# Tuning a nanobody against a cold shock domain protein

The target is a cold shock domain-containing protein from Acidimicrobiia, possibly just one domain of it: MHLGRVTAFDGATGIGTVEDDRGAGFLFHCVEIADGTRAIEPGTDVVFDVLSKLGADEAVEIVKVHR

The binder starts as this 118-residue nanobody (VHH): QVKLEESGGGLVQAGGSLRLSCAASGRTFSDYTLGWFRQTPGKERELVAAINRRGNSTHYADSVKGRFTISRDNAKSTVYLQMNSLKPEDTAVYYCAAFVPGDPDLYWGPGTQVTVSS

Modelled complex:
């Protein structure tokens, strides 16, 4: 499980990026946002798992961490 | 509707241990992502540890790695935080939190005080 921060999110495509606390970056689809909102602001802290796919690792099961 | 209640807090000397428990209500505990947060006065809550639905993936804050262990027992609808080698810097109110799939709301327990004396 990774702690990270959303670095970008394109509402038109539903595609975002997250960077973990080690500096590794991951793509995600908005369907992986676990609360069902399908939207997330850049700068949001999250916990997530990584699923290996052909050509890249992706962030899955993304949970917003409120402060 | 999720109701969480922490227990196991208290006063302990530096180097000591405590085990926190958080009992959850509801039939879907096995679907929750669970976390322990802590807060000192005047600061934001910080994530201490998190555990996924299956209990096979965890995260720890750097300040607690090697000292704290999160675990869950889905049959008892309970998440635990074993805190070893406690330091005065660990003094805080500790909160259990549940992240429920399909729900934008985060659910919190009322918190339990942990005080570590030097």

The site mixes hydrophobic and charged residues from the target's strands and loops. The nanobody's CDR2 lies against target Met1, Leu3 and Asp49, and its Arg53 forms a salt bridge with target Glu61. Binder Thr33 and Phe99 rest on target Val63, while CDR3 pairs backbone to backbone with target Ala34 and Asp35. Numbering is sequential along each chain and follows no antibody scheme.

All structures and effects on binding described here come from computation, not experiment. Each variant is built on, and compared with, the best design so far, called the template.

## 1. Ser57 to Val

Ser57, in the binder's CDR2, hydrogen bonds to target Asp49 and to the backbone of target Met1. Valine here is predicted to be severely damaging, so the template stays. The variant has no reliable pose to inspect, but a branched side chain may be too bulky for this spot.

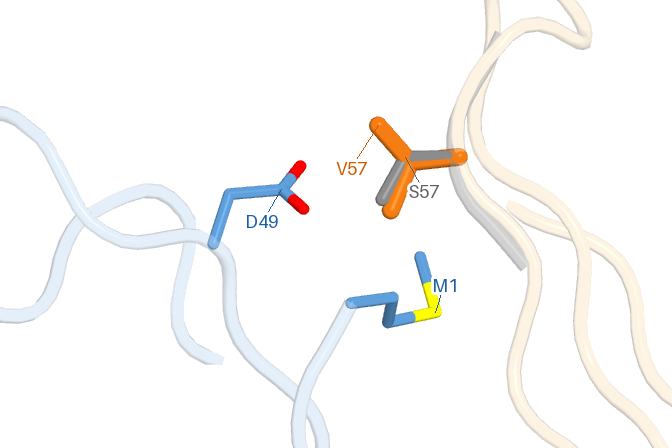
Ser57 to Val laid onto the template's pose, with the old side chain gray, the new one orange, and target Met1 and Asp49 blue. In every panel, a dashed line is a polar contact in that particular model; the discussion ignores those that don't recur across predictions.

## 2. Ser57 to Gly and Gly102 to Glu

This variant removes the same hydrogen-bonding serine side chain and adds an acid at CDR3 Gly102, whose backbone bonds to that of target Ala34. The predicted effect is positive, and the pair joins the template.

Gly57 only grazes target Met1, Glu102 keeps the backbone bond, and binder Arg54 gains a salt bridge with target Asp49. Removing the serine may give the arginine access to that acid, though neither substitution can be credited alone.

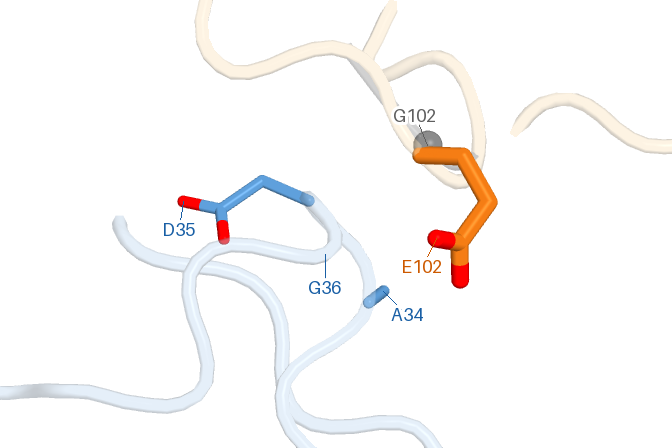
Gly102 to Glu beside target Ala34, Asp35 and Gly36.

## 3. Pro104 to Ile

Pro104 in CDR3 makes light contact with target Asp35 and Thr37. Isoleucine is disfavored by the calculation and is not kept. It does pack against Asp35, so the cost may lie in losing the proline ring, which restricts the backbone and could hold the loop in shape.

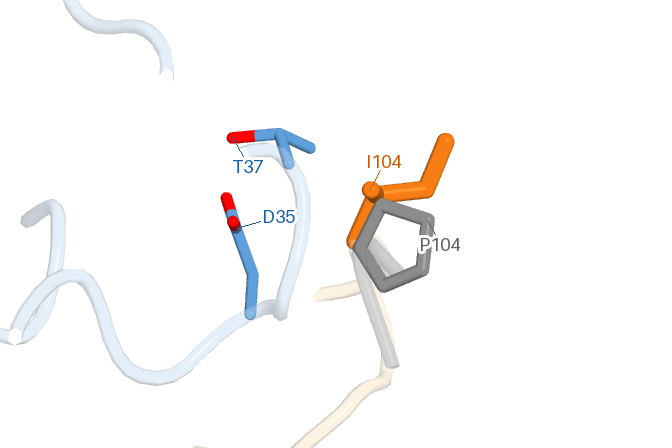
Pro104 to Ile with target Asp35 and Thr37.

## 4. Val100 to Lys and Glu102 to Asp

In CDR3, Val100 brushes target Ala34 and Asp35, while Glu102 makes the backbone bond to Ala34. Together these substitutions are expected to reduce affinity sharply, and both are dropped.

The complex cannot be modelled with confidence. A long, charged lysine might disturb the loop, or the shorter acid might; this variant cannot separate them.

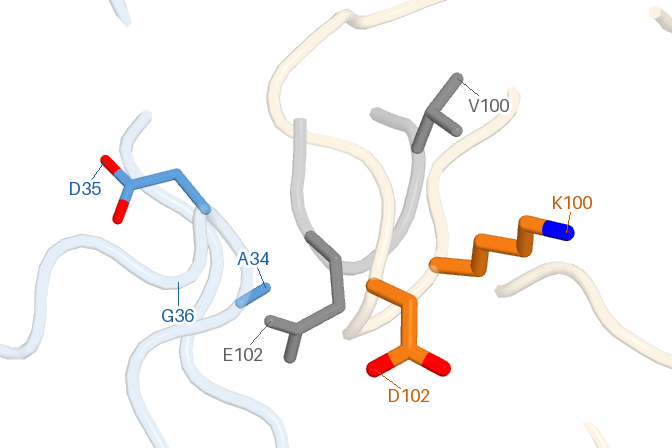
Val100 to Lys and Glu102 to Asp near target Ala34, Asp35 and Gly36.

## 5. Gly57 to Asp

Binder Gly57 has only a glancing contact with target Met1. Aspartate has a strongly negative predicted effect, so glycine remains. No dependable pose emerges. Crowding is a plausible cause, as with valine, and a carboxylate could also repel target Asp49.

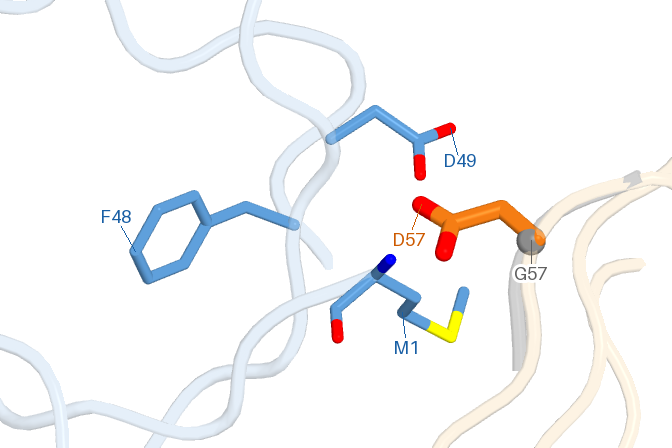
Gly57 to Asp overlaid on the template's pose, with target Met1, Phe48 and Asp49.

## 6. Gly57 to Phe

The same glycine, at the edge of target Met1, now becomes a large aromatic residue. This is predicted to be very harmful, and the template is unchanged.

Phenylalanine often packs well against methionine, yet the nanobody has no convincing placement here. Since acidic and hydrophobic replacements both fare badly, lack of room is the simplest inference.

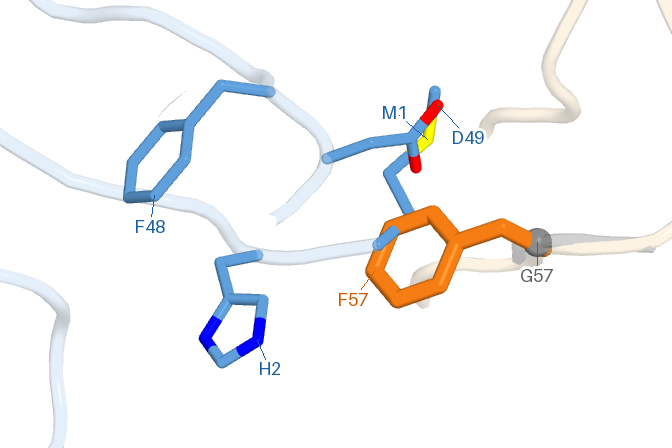
Gly57 to Phe overlaid on the template's pose, with target Met1, His2, Phe48 and Asp49.

## 7. Phe99 to Gln

The ring of CDR3 Phe99 lies on target Val63 and Val65. Glutamine is expected to reduce affinity, so phenylalanine stays.

Gln99 still meets Val63 and also packs against target Ala34 and Asp35, but it loses Val65. A polar amide is probably a poorer cover for two valines than an aromatic ring.

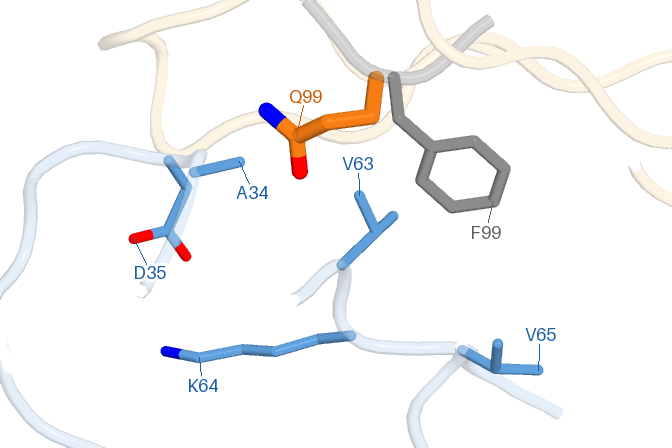
Phe99 to Gln among target Ala34, Asp35, Val63, Lys64 and Val65.

## 8. Asn52 to Gln and Asp103 to Gly

CDR2 Asn52 rests against target Met1 and hydrogen bonds to target Asp49, while CDR3 Asp103 pairs its backbone with that of target Asp35. The combination is heavily disfavored by the calculation and is discarded.

Without a trustworthy pose, the cause is open. Glutamine's extra methylene could misplace the amide, and glycine could loosen CDR3.

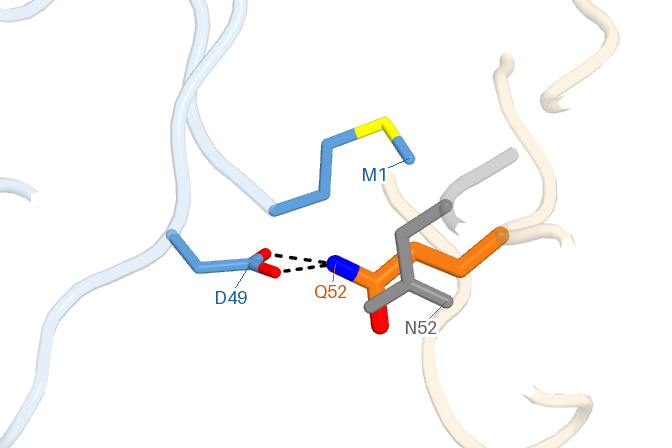
Asn52 to Gln with target Met1 and Asp49.

## 9. Gly57 to Leu and Pro104 to Ser

Both binder residues touch the target only lightly, Gly57 at Met1 and Pro104 at Asp35 and Thr37. Replacing them is predicted to be highly damaging, and neither substitution carries forward.

The binding geometry is uncertain. Bulk at position 57 and loss of the proline ring could each contribute, in line with the earlier single substitutions.

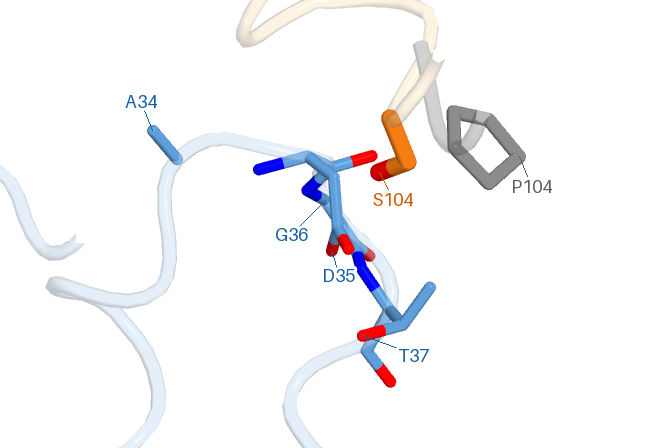
Pro104 to Ser laid onto the template's pose, near target Ala34, Asp35, Gly36 and Thr37.

## 10. Asp103 to Ser

Binder Asp103 engages target Asp35 through a hydrogen bond between their backbones. With serine the predicted effect is negative, so aspartate is retained.

That bond survives, leaving the result unexplained by the contacts. The aspartate side chain may help organize CDR3 itself.

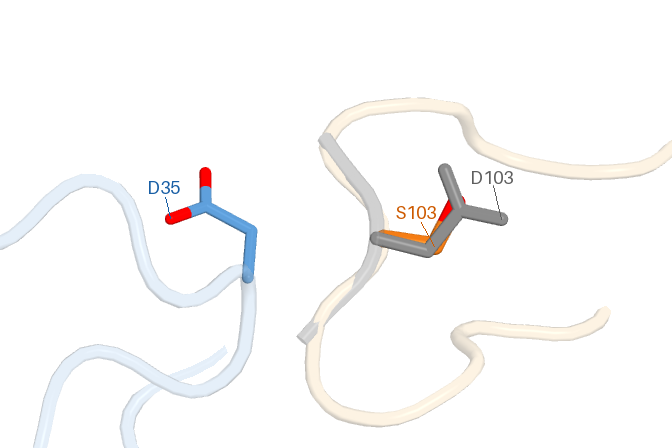
Asp103 to Ser beside target Asp35.

## 11. Leu106 to Thr

Leu106, late in CDR3, just reaches target Lys64. Threonine is predicted to be helpful, and this variant becomes the template.

Thr106 makes no persistent target contact, so no new interaction of its own explains the gain. A smaller, more polar residue may simply suit the rim of the interface better.

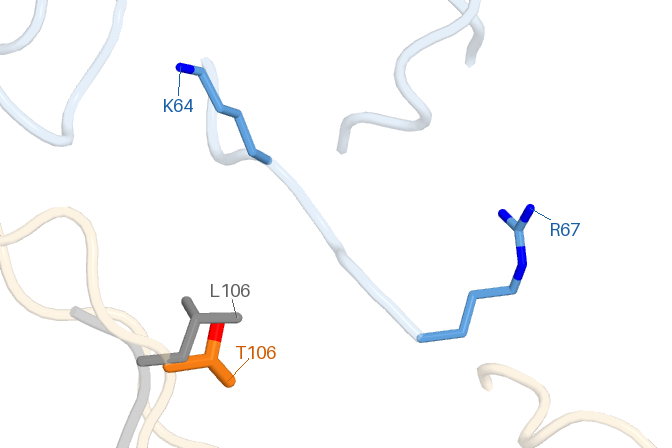
Leu106 to Thr with target Lys64 and Arg67.

## 12. Asn56 to Gly and Pro104 to Tyr

In the current template, CDR2 Asn56 has no lasting contact with the target, and CDR3 Pro104 packs against target Asp35. A large loss of affinity is expected from this pair, which is set aside.

No reliable complex is obtained. Losing proline is again a suspect, although extra flexibility in CDR2 cannot be excluded.

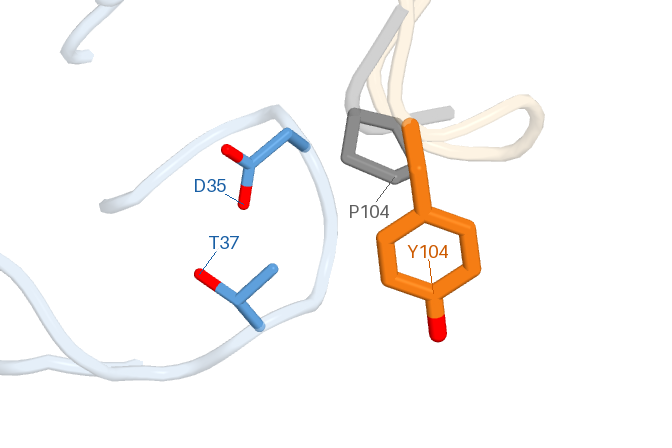
Pro104 to Tyr superimposed on the template's pose, with target Asp35 and Thr37.

## 13. Phe99 to Asp

Here a short acid replaces the binder ring that covers target Val63 and Val65. The calculation strongly disfavors it, and Phe99 stays.

The pose is too uncertain to read. A carboxylate is costly to bury against valines, which may explain why the penalty exceeds that of neutral glutamine.

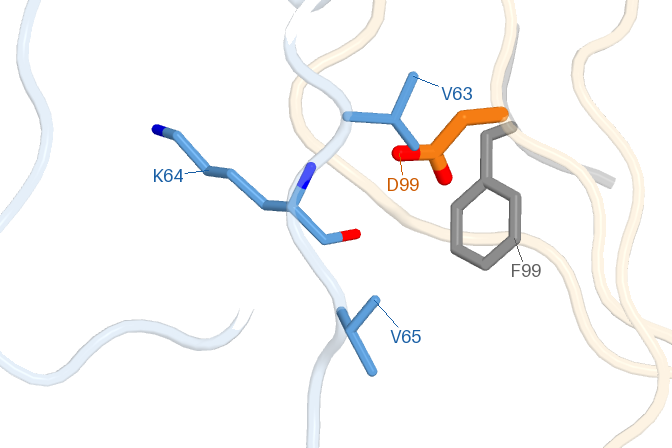
Phe99 to Asp near target Val63, Lys64 and Val65.

## 14. Pro104 to Ser

Binder Pro104, which sits against target Asp35, now changes to serine on its own. The substitution is predicted to be very harmful and is not adopted.

Ser104 hydrogen bonds to the backbone of target Gly36, and the pose shifts. Binder Thr33 gains a hydrogen bond to target Glu61, while framework Phe37 and Arg45 engage target Arg67. However, binder Leu47 leaves target Leu3, and binder Arg54 loses its salt bridges to target Asp49 and Glu61. The new contacts apparently cannot make up for an arrangement that proline helps maintain.

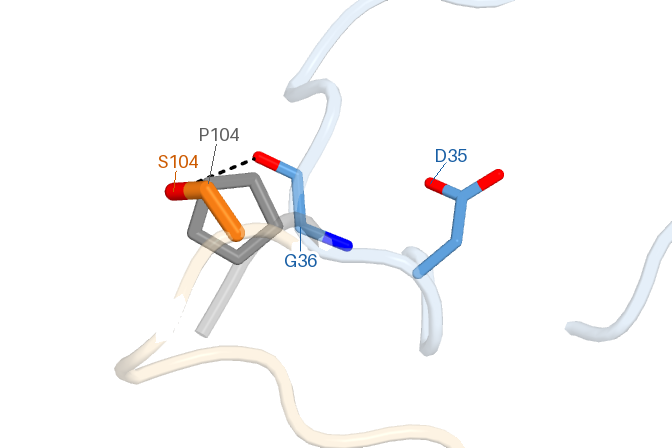
Pro104 to Ser with target Asp35 and Gly36, the old binder laid onto the new pose.

## 15. Thr58 to His and Phe99 to Met

CDR2 Thr58 skims target Met1, and CDR3 Phe99 spans target Val63 and Val65. The predicted effect of replacing both is strongly negative, so the template holds.

His58 remains marginal at Met1, and Met99 keeps Val63 but not Val65. Binder Arg45, Ala50 and Thr106 pick up contacts with target Arg67, Met1 and His66, respectively. Reduced coverage of the valines would fit the glutamine result, but histidine may share the blame.

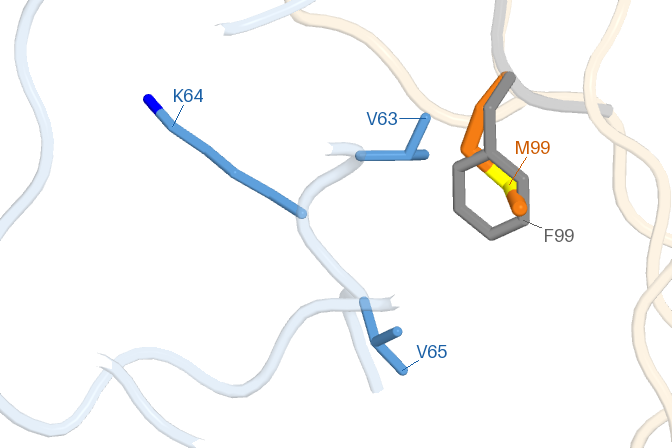
Phe99 to Met with target Val63, Lys64 and Val65.

## 16. Asn52 to Gly and Thr58 to Tyr

Both positions are in CDR2, where Asn52 contacts target Met1 and Asp49 and Thr58 lightly meets Met1. This variant is predicted to be severely damaging and goes no further.

It yields no credible pose. Glycine cannot supply asparagine's side-chain packing or hydrogen bonding, and tyrosine may crowd Met1, but their shares are unknown.

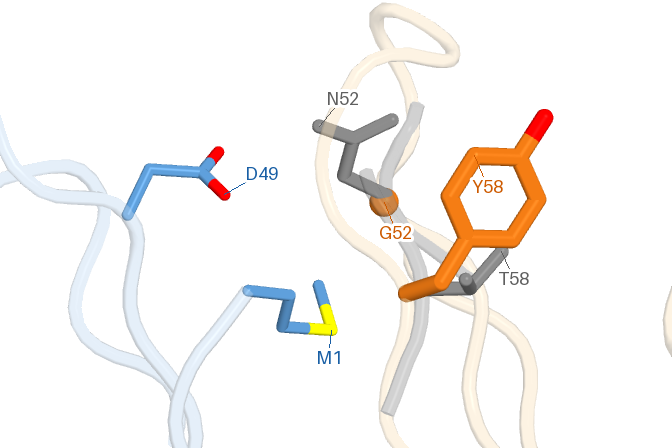
Asn52 to Gly and Thr58 to Tyr laid onto the template's pose, with target Met1 and Asp49.

## 17. Glu102 to Asp

Binder Glu102, whose backbone bonds to that of target Ala34, is shortened by one methylene. The change is predicted to be tolerated, with no clear gain or loss, and the template keeps glutamate.

Asp102 preserves the backbone bond, although binder Leu47 no longer packs against target Leu3. The acid's length seems unimportant, which points to Val100 to Lys as the likelier problem in variant 4, albeit on a slightly different template.

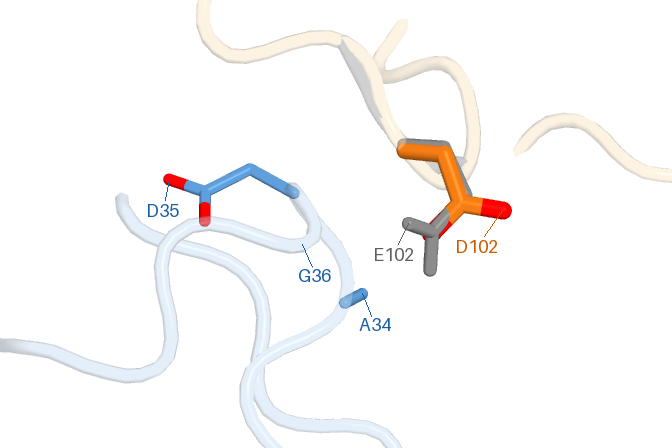
Glu102 to Asp beside target Ala34, Asp35 and Gly36.

## The final design and what the target wants

The best design carries Ser57 to Gly, Gly102 to Glu and Leu106 to Thr. Its interface is modelled with confidence, and it is predicted to bind far better than the starting nanobody.

Final sequence: QVKLEESGGGLVQAGGSLRLSCAASGRTFSDYTLGWFRQTPGKERELVAAINRRGNGTHYADSVKGRFTISRDNAKSTVYLQMNSLKPEDTAVYYCAAFVPEDPDTYWGPGTQVTVSS

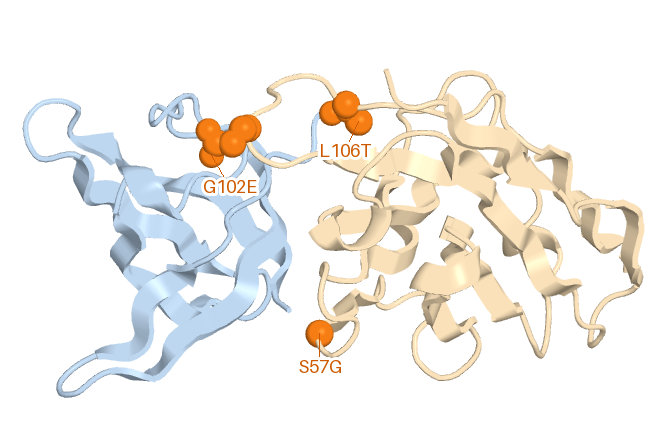
The whole final complex, with the target pale blue, the binder pale orange and the side chains that differ from the start as orange spheres.

The predictions favor hydrophobic cover for target Val63 and Val65, supplied by binder Phe99 with help from Thr33 and Phe37. Keep the ring at position 99 and avoid polar or acidic replacements. Binder Leu47 and His59 similarly cover target Leu3, with His59 also reaching target Met1.

Opposite target Asp49 and Glu61, the favored design offers positive charge and hydrogen bonding: Arg54 bridges both acids, Arg53 pairs with Glu61, and Asn52 bonds to Asp49. Binder position 57 is best kept very small, since valine, aspartate and phenylalanine each carry a large predicted penalty. Framework Asp62 adds a salt bridge to target Arg22, with the like-charged binder Lys65 nearby, though no variant probes either.

Along target Ala34 and Asp35, the calculations favor preserving CDR3's backbone pairing, with either acid at 102, aspartate at 103 and proline at 104. Lysine at 100 is suspect, and threonine is preferred to leucine at the peripheral position 106. Avoid trading the proline for extra contacts, because the predictions appear to reward the shape of this loop more.